Engineer: The target is the Tat pathway signal sequence domain protein from Coriobacteriales: MGNLTRRNFVLGSLGVASMFGLAACGGNATTESQELSQEEMLEQAEELDLEAFHEMDSENEAKAKQEYDGKIFRCTAIIGDINPTYVRVGQVILGQFCNTLCVELSEDELASLSKEQEITVCGKFQYVQVESRLVDAFIVE

The starting minibinder has 85 residues: QFEVPVPDYVPAKSNSVEGLARRAREHEYTKAELERALRTTERLRKKAKNMRSRVDDPDDKELLQELIDDTEALIELLEEKIAEA

Where do they meet?

Analyst: All structures and binding effects described here come from a predictive model, not from experiment. The binder's second helix sets Arg36, Arg43 and Lys47 against an acidic target helix bearing Glu51 and Asp57. Nearby, binder Leu20, Tyr29 and Ala37 gather around the target's hydrophobic Leu94.

Engineer: The first trial changes the binder's alanine 21 to glutamine and arginine 36 to lysine. What happens?

Analyst: The variant is predicted to bind worse. Ala21 has no stable contact, while Arg36 lies against target Ile93 and forms a salt bridge with Glu51. The shorter lysine may fill that role poorly, but the variant has no reliable pose, and either mutation could be responsible.

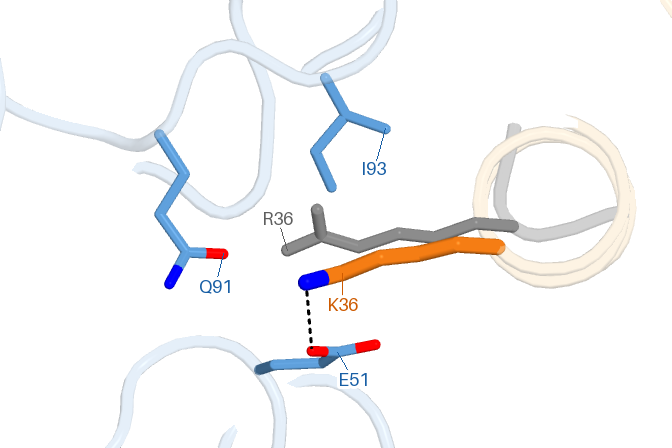
Arginine 36 (gray, old) to lysine (orange, new), with target Glu51, Gln91 and Ile93 in blue. In every panel, a dashed line is a polar contact in that particular model; only those that persist from model to model count as bonds in the text.

Engineer: What about arginine 36 to methionine with aspartate 70 to tyrosine?

Analyst: That pair is predicted to diminish binding. Methionine cannot keep the bridge to target Glu51, a plausible cost. However, the pose is uncertain, and replacing Asp70, which grazes target Arg7 from the third helix, may also matter.

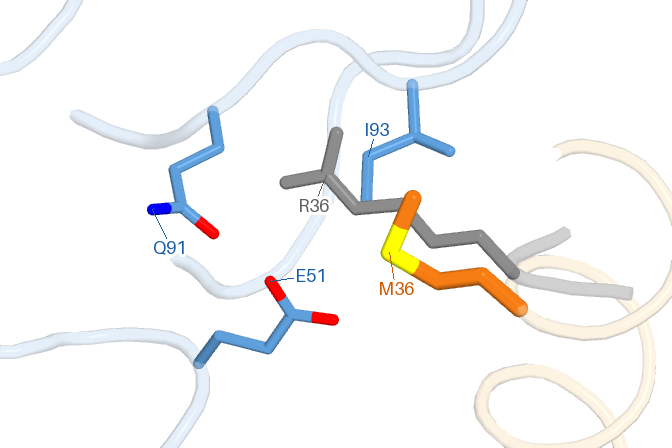
Arginine 36 to methionine, overlaid on the earlier pose near target Glu51 and Ile93.

Engineer: And phenylalanine 2 to asparagine?

Analyst: It is predicted to be neutral. Phe2 sits in a loop without a lasting target partner, so there may be little to lose. The variant's placement is unclear.

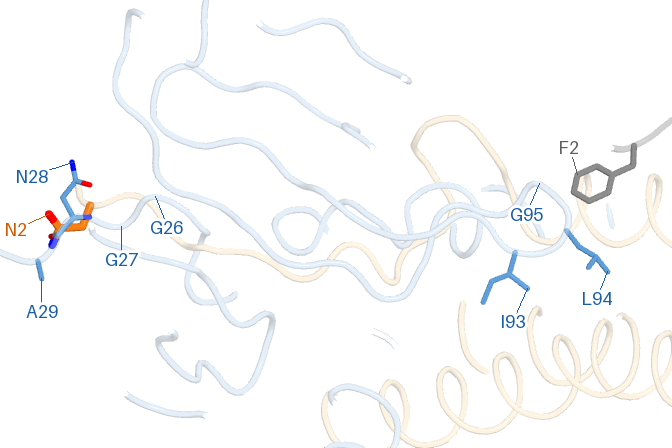
Phenylalanine 2 to asparagine, overlaid on the earlier pose near target Asn28 and Leu94.

Engineer: Asparagine 15 to histidine, plus glycine 19 to threonine?

Analyst: The score is about level. Neither new side chain in the first helix engages the target. As the pose shifts, binder Leu20 gains target Gln96, while binder Val10, Pro11 and Arg23 lose contacts.

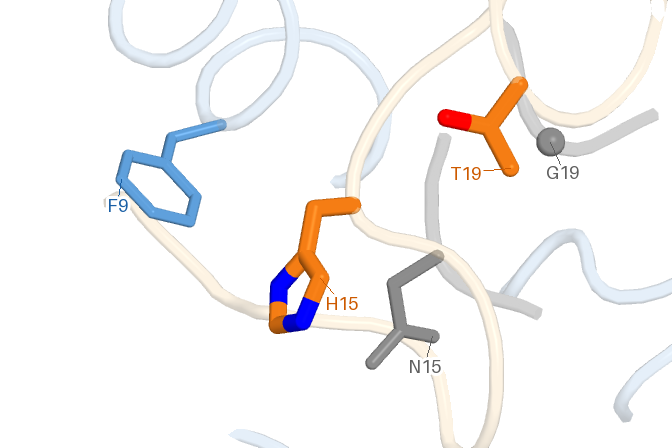
Asparagine 15 to histidine and glycine 19 to threonine in the new pose, with target Phe9.

Engineer: How does valine 17 to tyrosine fare?

Analyst: It is about as likely to bind, by the model. Val17, in the first helix, has no regular partner, and the tyrosine variant cannot be placed with confidence.

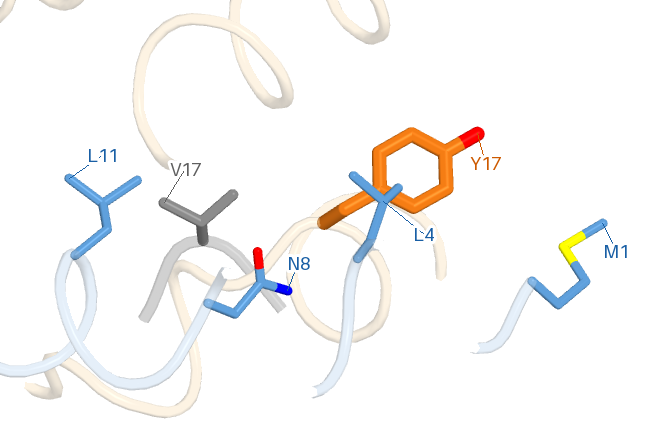
Valine 17 to tyrosine, overlaid on the earlier pose near target Leu4, Asn8 and Leu11.

Engineer: Aspartate 69 to tryptophan?

Analyst: Predicted binding hardly changes. Neither residue holds onto the target from this third-helix position, though a shift removes contacts at binder Val10 and Pro11. The start remains the running best.

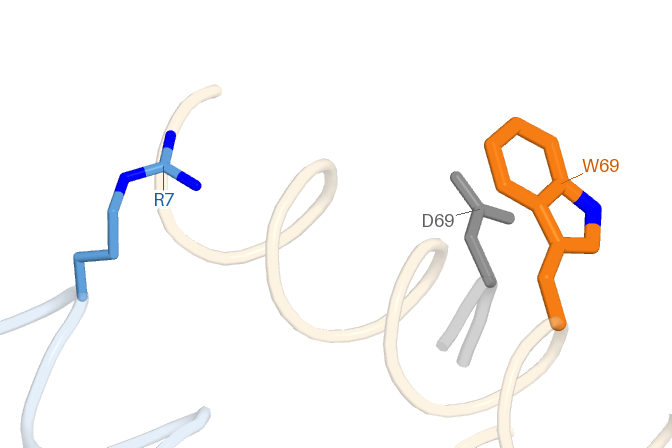
Aspartate 69 to tryptophan, with target Arg7.

Engineer: What does aspartate 70 to threonine do?

Analyst: It is predicted to bind better and becomes the running best. Thr70 gives up the faint contact with target Arg7 and finds no replacement. The pose shifts, bringing binder Asn15 onto target Gln96 and taking binder Val10 off target Val92. These contacts do not clearly explain the gain.

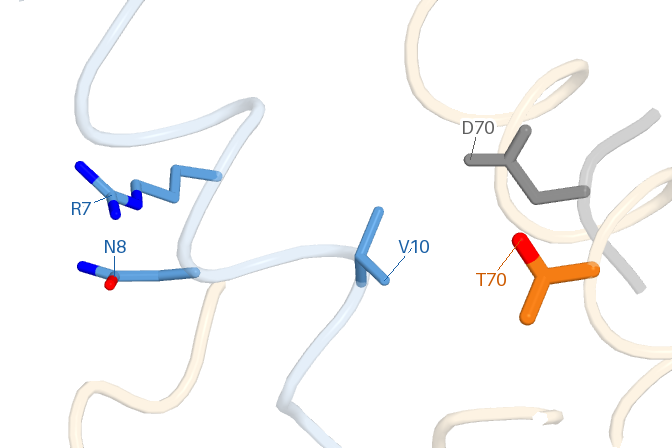
Aspartate 70 to threonine, with target Arg7, Asn8 and Val10.

Engineer: On that design, glutamate 3 to asparagine?

Analyst: The mutation is predicted to be deleterious. Glu3, in the opening loop, only brushes target Met19 and Phe20, and Asn3 settles on nothing. Binder Arg54 loses its hydrogen bond to target Gln129 as the pose moves, so the cost may be indirect.

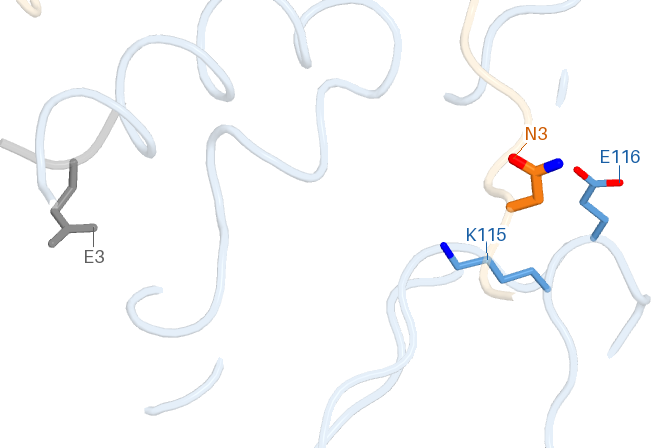
Glutamate 3 to asparagine in the new pose, with target Lys115 and Glu116.

Engineer: Glutamate 33 to tryptophan with arginine 43 to tyrosine?

Analyst: This variant is far less likely to bind, by the model. Glu33 only skims target Leu94, but Arg43 bridges to target Glu51 and rests against Glu55 and Ser58. Removing a positive charge from that acidic patch probably hurts, although no dependable pose emerges and the bulky tryptophan could contribute.

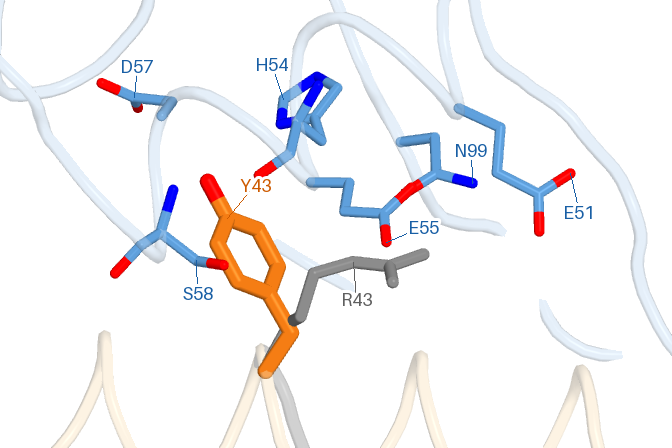
Arginine 43 to tyrosine, overlaid on the earlier pose near target Glu51, Glu55 and Ser58.

Engineer: Alanine 37 to glutamine, arginine 54 to glutamate and leucine 78 to valine?

Analyst: Together they are predicted to diminish binding greatly. Ala37 sits against target Leu94, which Leu78 just reaches, and Arg54 bonds with target Glu61 and Gln129. Glutamine might crowd the leucine, and glutamate might repel Glu61. With three mutations and no trustworthy pose, neither idea is established.

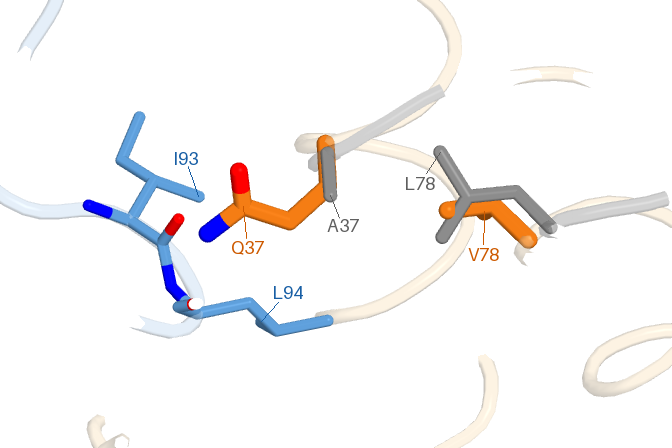
Alanine 37 to glutamine and leucine 78 to valine, overlaid on the earlier pose near target Ile93 and Leu94.

Engineer: And asparagine 50 to arginine?

Analyst: It is predicted to bind far better and is carried forward. Asn50 has no consistent contact, whereas Arg50 reaches from the second helix to hydrogen-bond with the backbone of target Asp57 and Ser58 and form a salt bridge with Glu61. A long, positive side chain appears to suit this acidic patch. The pose also shifts: binder Phe2 meets target Ile78, Val92 and Glu116, while binder Arg54 loses its bond to target Gln129.

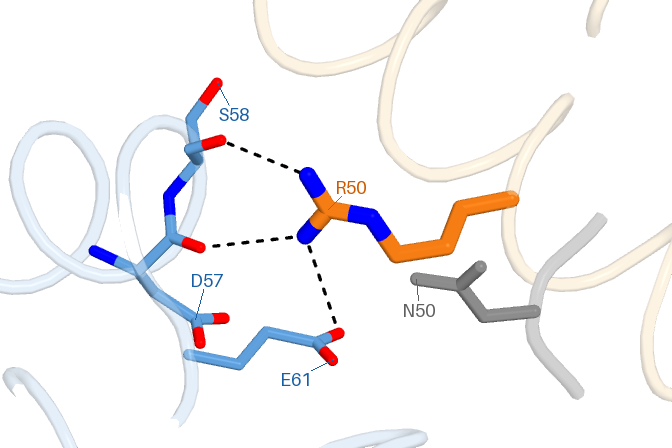
Asparagine 50 to arginine, with target Asp57, Ser58 and Glu61.

Engineer: What about tyrosine 29 to histidine?

Analyst: It is inferior by the score. Both rings touch target Leu94 from a binder loop, but the overall pose differs. The smaller, more polar histidine may cover the leucine less well.

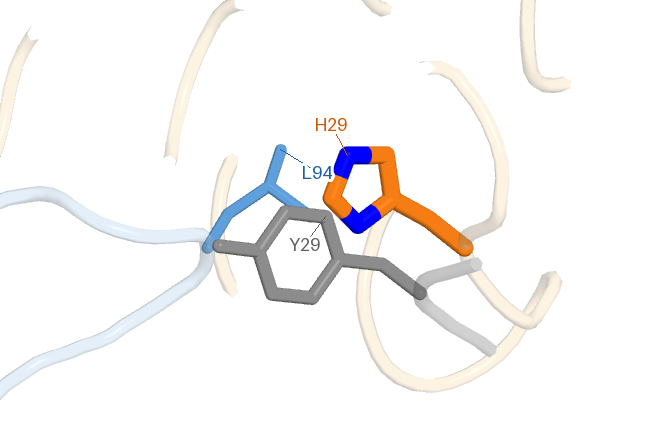
Tyrosine 29 to histidine in the new pose, with target Leu94.

Engineer: Valine 6 to leucine?

Analyst: This is predicted to be neutral and is not kept. Neither side chain maintains a target contact. Elsewhere, binder Tyr9 gains target Arg88, while binder Phe2 loses its recent packing.

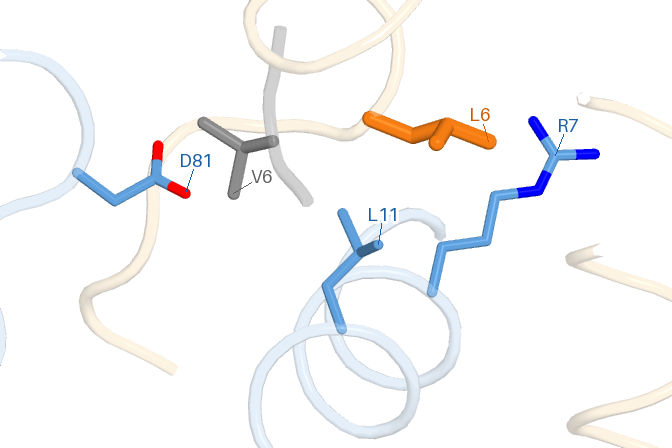
Valine 6 to leucine, with target Arg7, Leu11 and Asp81.

Engineer: Alanine 12 to arginine together with serine 16 to methionine?

Analyst: The pair is predicted to boost binding, and both join the running best. These first-helix positions previously offer only Ser16's slight touch on target Gln96. Now Arg12 forms a salt bridge with target Glu131, despite lying against the like-charged Arg88, and Met16 adds hydrophobic packing on target Cys98. The binder's opening loop also moves to target Val128, Val130 and Arg133. Either mutation, or both, could account for the gain.

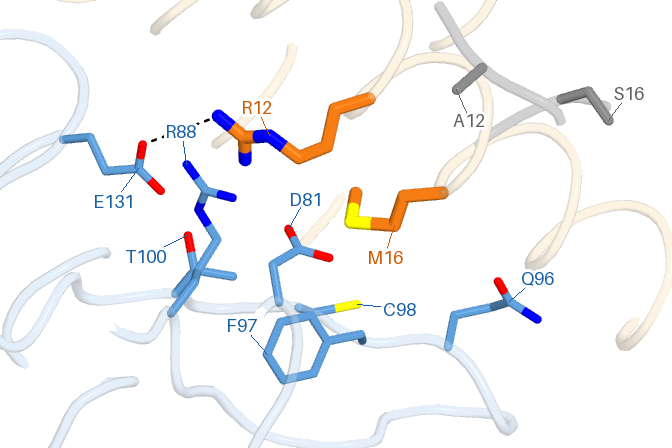
Alanine 12 to arginine and serine 16 to methionine in the new pose, with target Arg88, Cys98 and Glu131.

Engineer: Tyrosine 29 to isoleucine, arginine 50 to asparagine and arginine 54 to tyrosine?

Analyst: The result is roughly equal by the score, so the running best stands. Ile29 still touches target Leu94. Both salt bridges to target Glu61 vanish, but Asn50 keeps a bond to the backbone of target Ser58, and Tyr54 leans on target Gln129. New contacts from binder Phe2, Val4 and Tyr9 may compensate, so Arg50 seems dispensable in this combination.

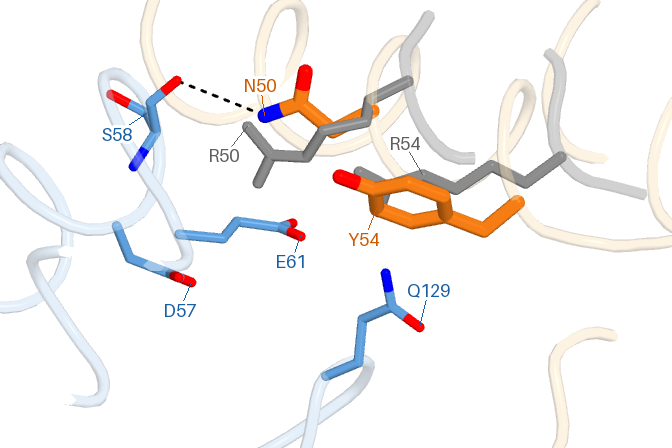
Arginine 50 to asparagine and arginine 54 to tyrosine, with target Ser58, Glu61 and Gln129.

Engineer: Lysine 13 to threonine, asparagine 15 to threonine and alanine 37 to valine?

Analyst: That set is predicted to bind far worse. Lys13 and Asn15 have only marginal contacts to lose. Thr13 gains a hydrogen bond to target Arg88, Thr15 has no partner, and Val37 touches target Ile93 as well as Leu94. The contacts do not explain the drop. Both trials that enlarge Ala37 fare badly, suggesting limited room, but neither isolates it.

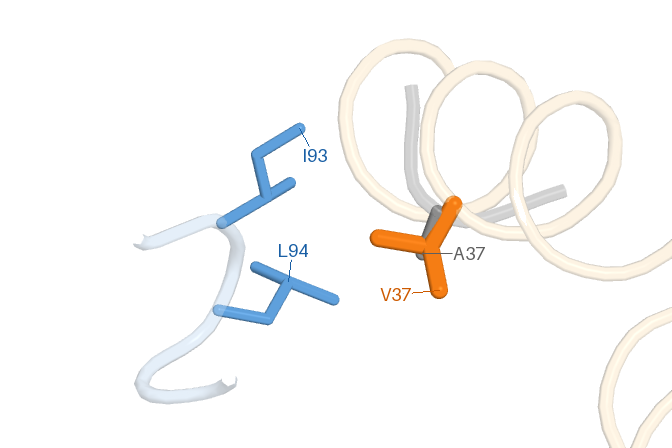
Alanine 37 to valine, with target Ile93 and Leu94.

Engineer: How about tyrosine 29 to phenylalanine?

Analyst: It is predicted to bind about equally well, and tyrosine stays. The ring still meets target Leu94, so the hydroxyl seems unimportant. Binder Lys47 also gains a bridge to target Asp57.

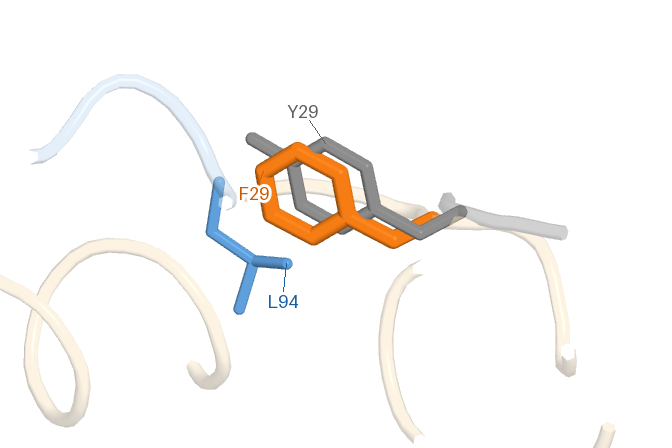
Tyrosine 29 to phenylalanine, with target Leu94.

Engineer: Valine 4 to lysine?

Analyst: By the model, binding is about as likely, and valine stays. Lys4 gives up valine's packing on target Val130, and neighboring loop contacts go too. New bonds from binder Lys47 to target Asp57 and Gln129 may offset that.

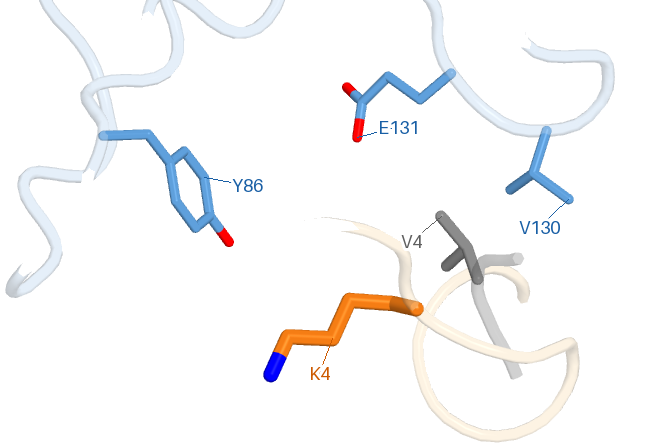
Valine 4 to lysine, with target Tyr86, Val130 and Glu131.

Engineer: Glutamate 3 to asparagine, arginine 23 to alanine and methionine 51 to tyrosine?

Analyst: The combination is predicted to be beneficial and is kept. Asn3 trades a salt bridge with target Arg133 for hydrogen bonds to the backbone of Gln129, Val130 and Glu131. Ala23 loses arginine's hydrogen bond to target Leu94 but still touches it, and Tyr51 extends methionine's packing on target Val130 to Gln129. Asn3 alone is predicted to be deleterious in the earlier design. It may fit now because the loop has moved, or the other mutations may supply the gain.

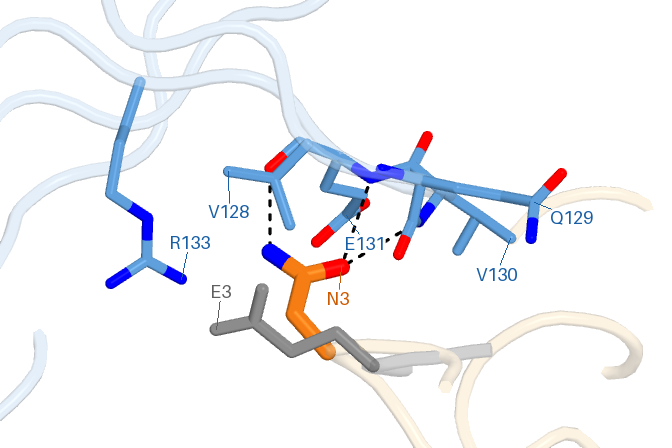
Glutamate 3 to asparagine, with target Val128, Gln129, Val130, Glu131 and Arg133.

Engineer: Which design is best overall?

Analyst: That last variant, which is predicted to bind far better than the start. It carries Asn3, Arg12, Met16, Ala23, Arg50, Tyr51 and Thr70: QFNVPVPDYVPRKSNMVEGLARAAREHEYTKAELERALRTTERLRKKAKRYRSRVDDPDDKELLQELIDTTEALIELLEEKIAEA

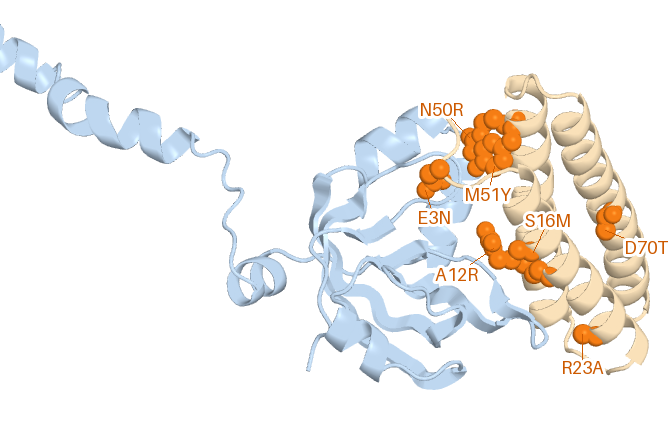
The final complex, with the target pale blue, the binder pale orange and side chains that differ from the start as orange spheres.

Engineer: What does this target want from a binder?

Analyst: The predictions favor long, positive side chains along the second helix. Binder Arg36, Arg43, Lys46, Lys47, Arg50 and Arg54 face the target's acidic stretch from Glu51 to Glu61. Arg50 gives the largest predicted gain of any lone mutation, although one combination does as well without it.

They also favor hydrophobic cover for target Ile93, Leu94 and Cys98, supplied by binder Met16, Leu20, Ala23, Tyr29, Ala37 and Thr40. Phenylalanine serves equally at position 29. At the target loop from Val128 to Glu131, the best design offers hydrogen bonds from Asn3, a positive charge from Arg12, and packing from Phe2, Val4, Tyr9 and Tyr51, though their separate benefits are unproven.

The predictions argue against histidine at binder position 29. Less certainly, because those mutations come in groups, they also argue against replacing Arg36 or Arg43, putting a negative charge at position 54, and enlarging Ala37.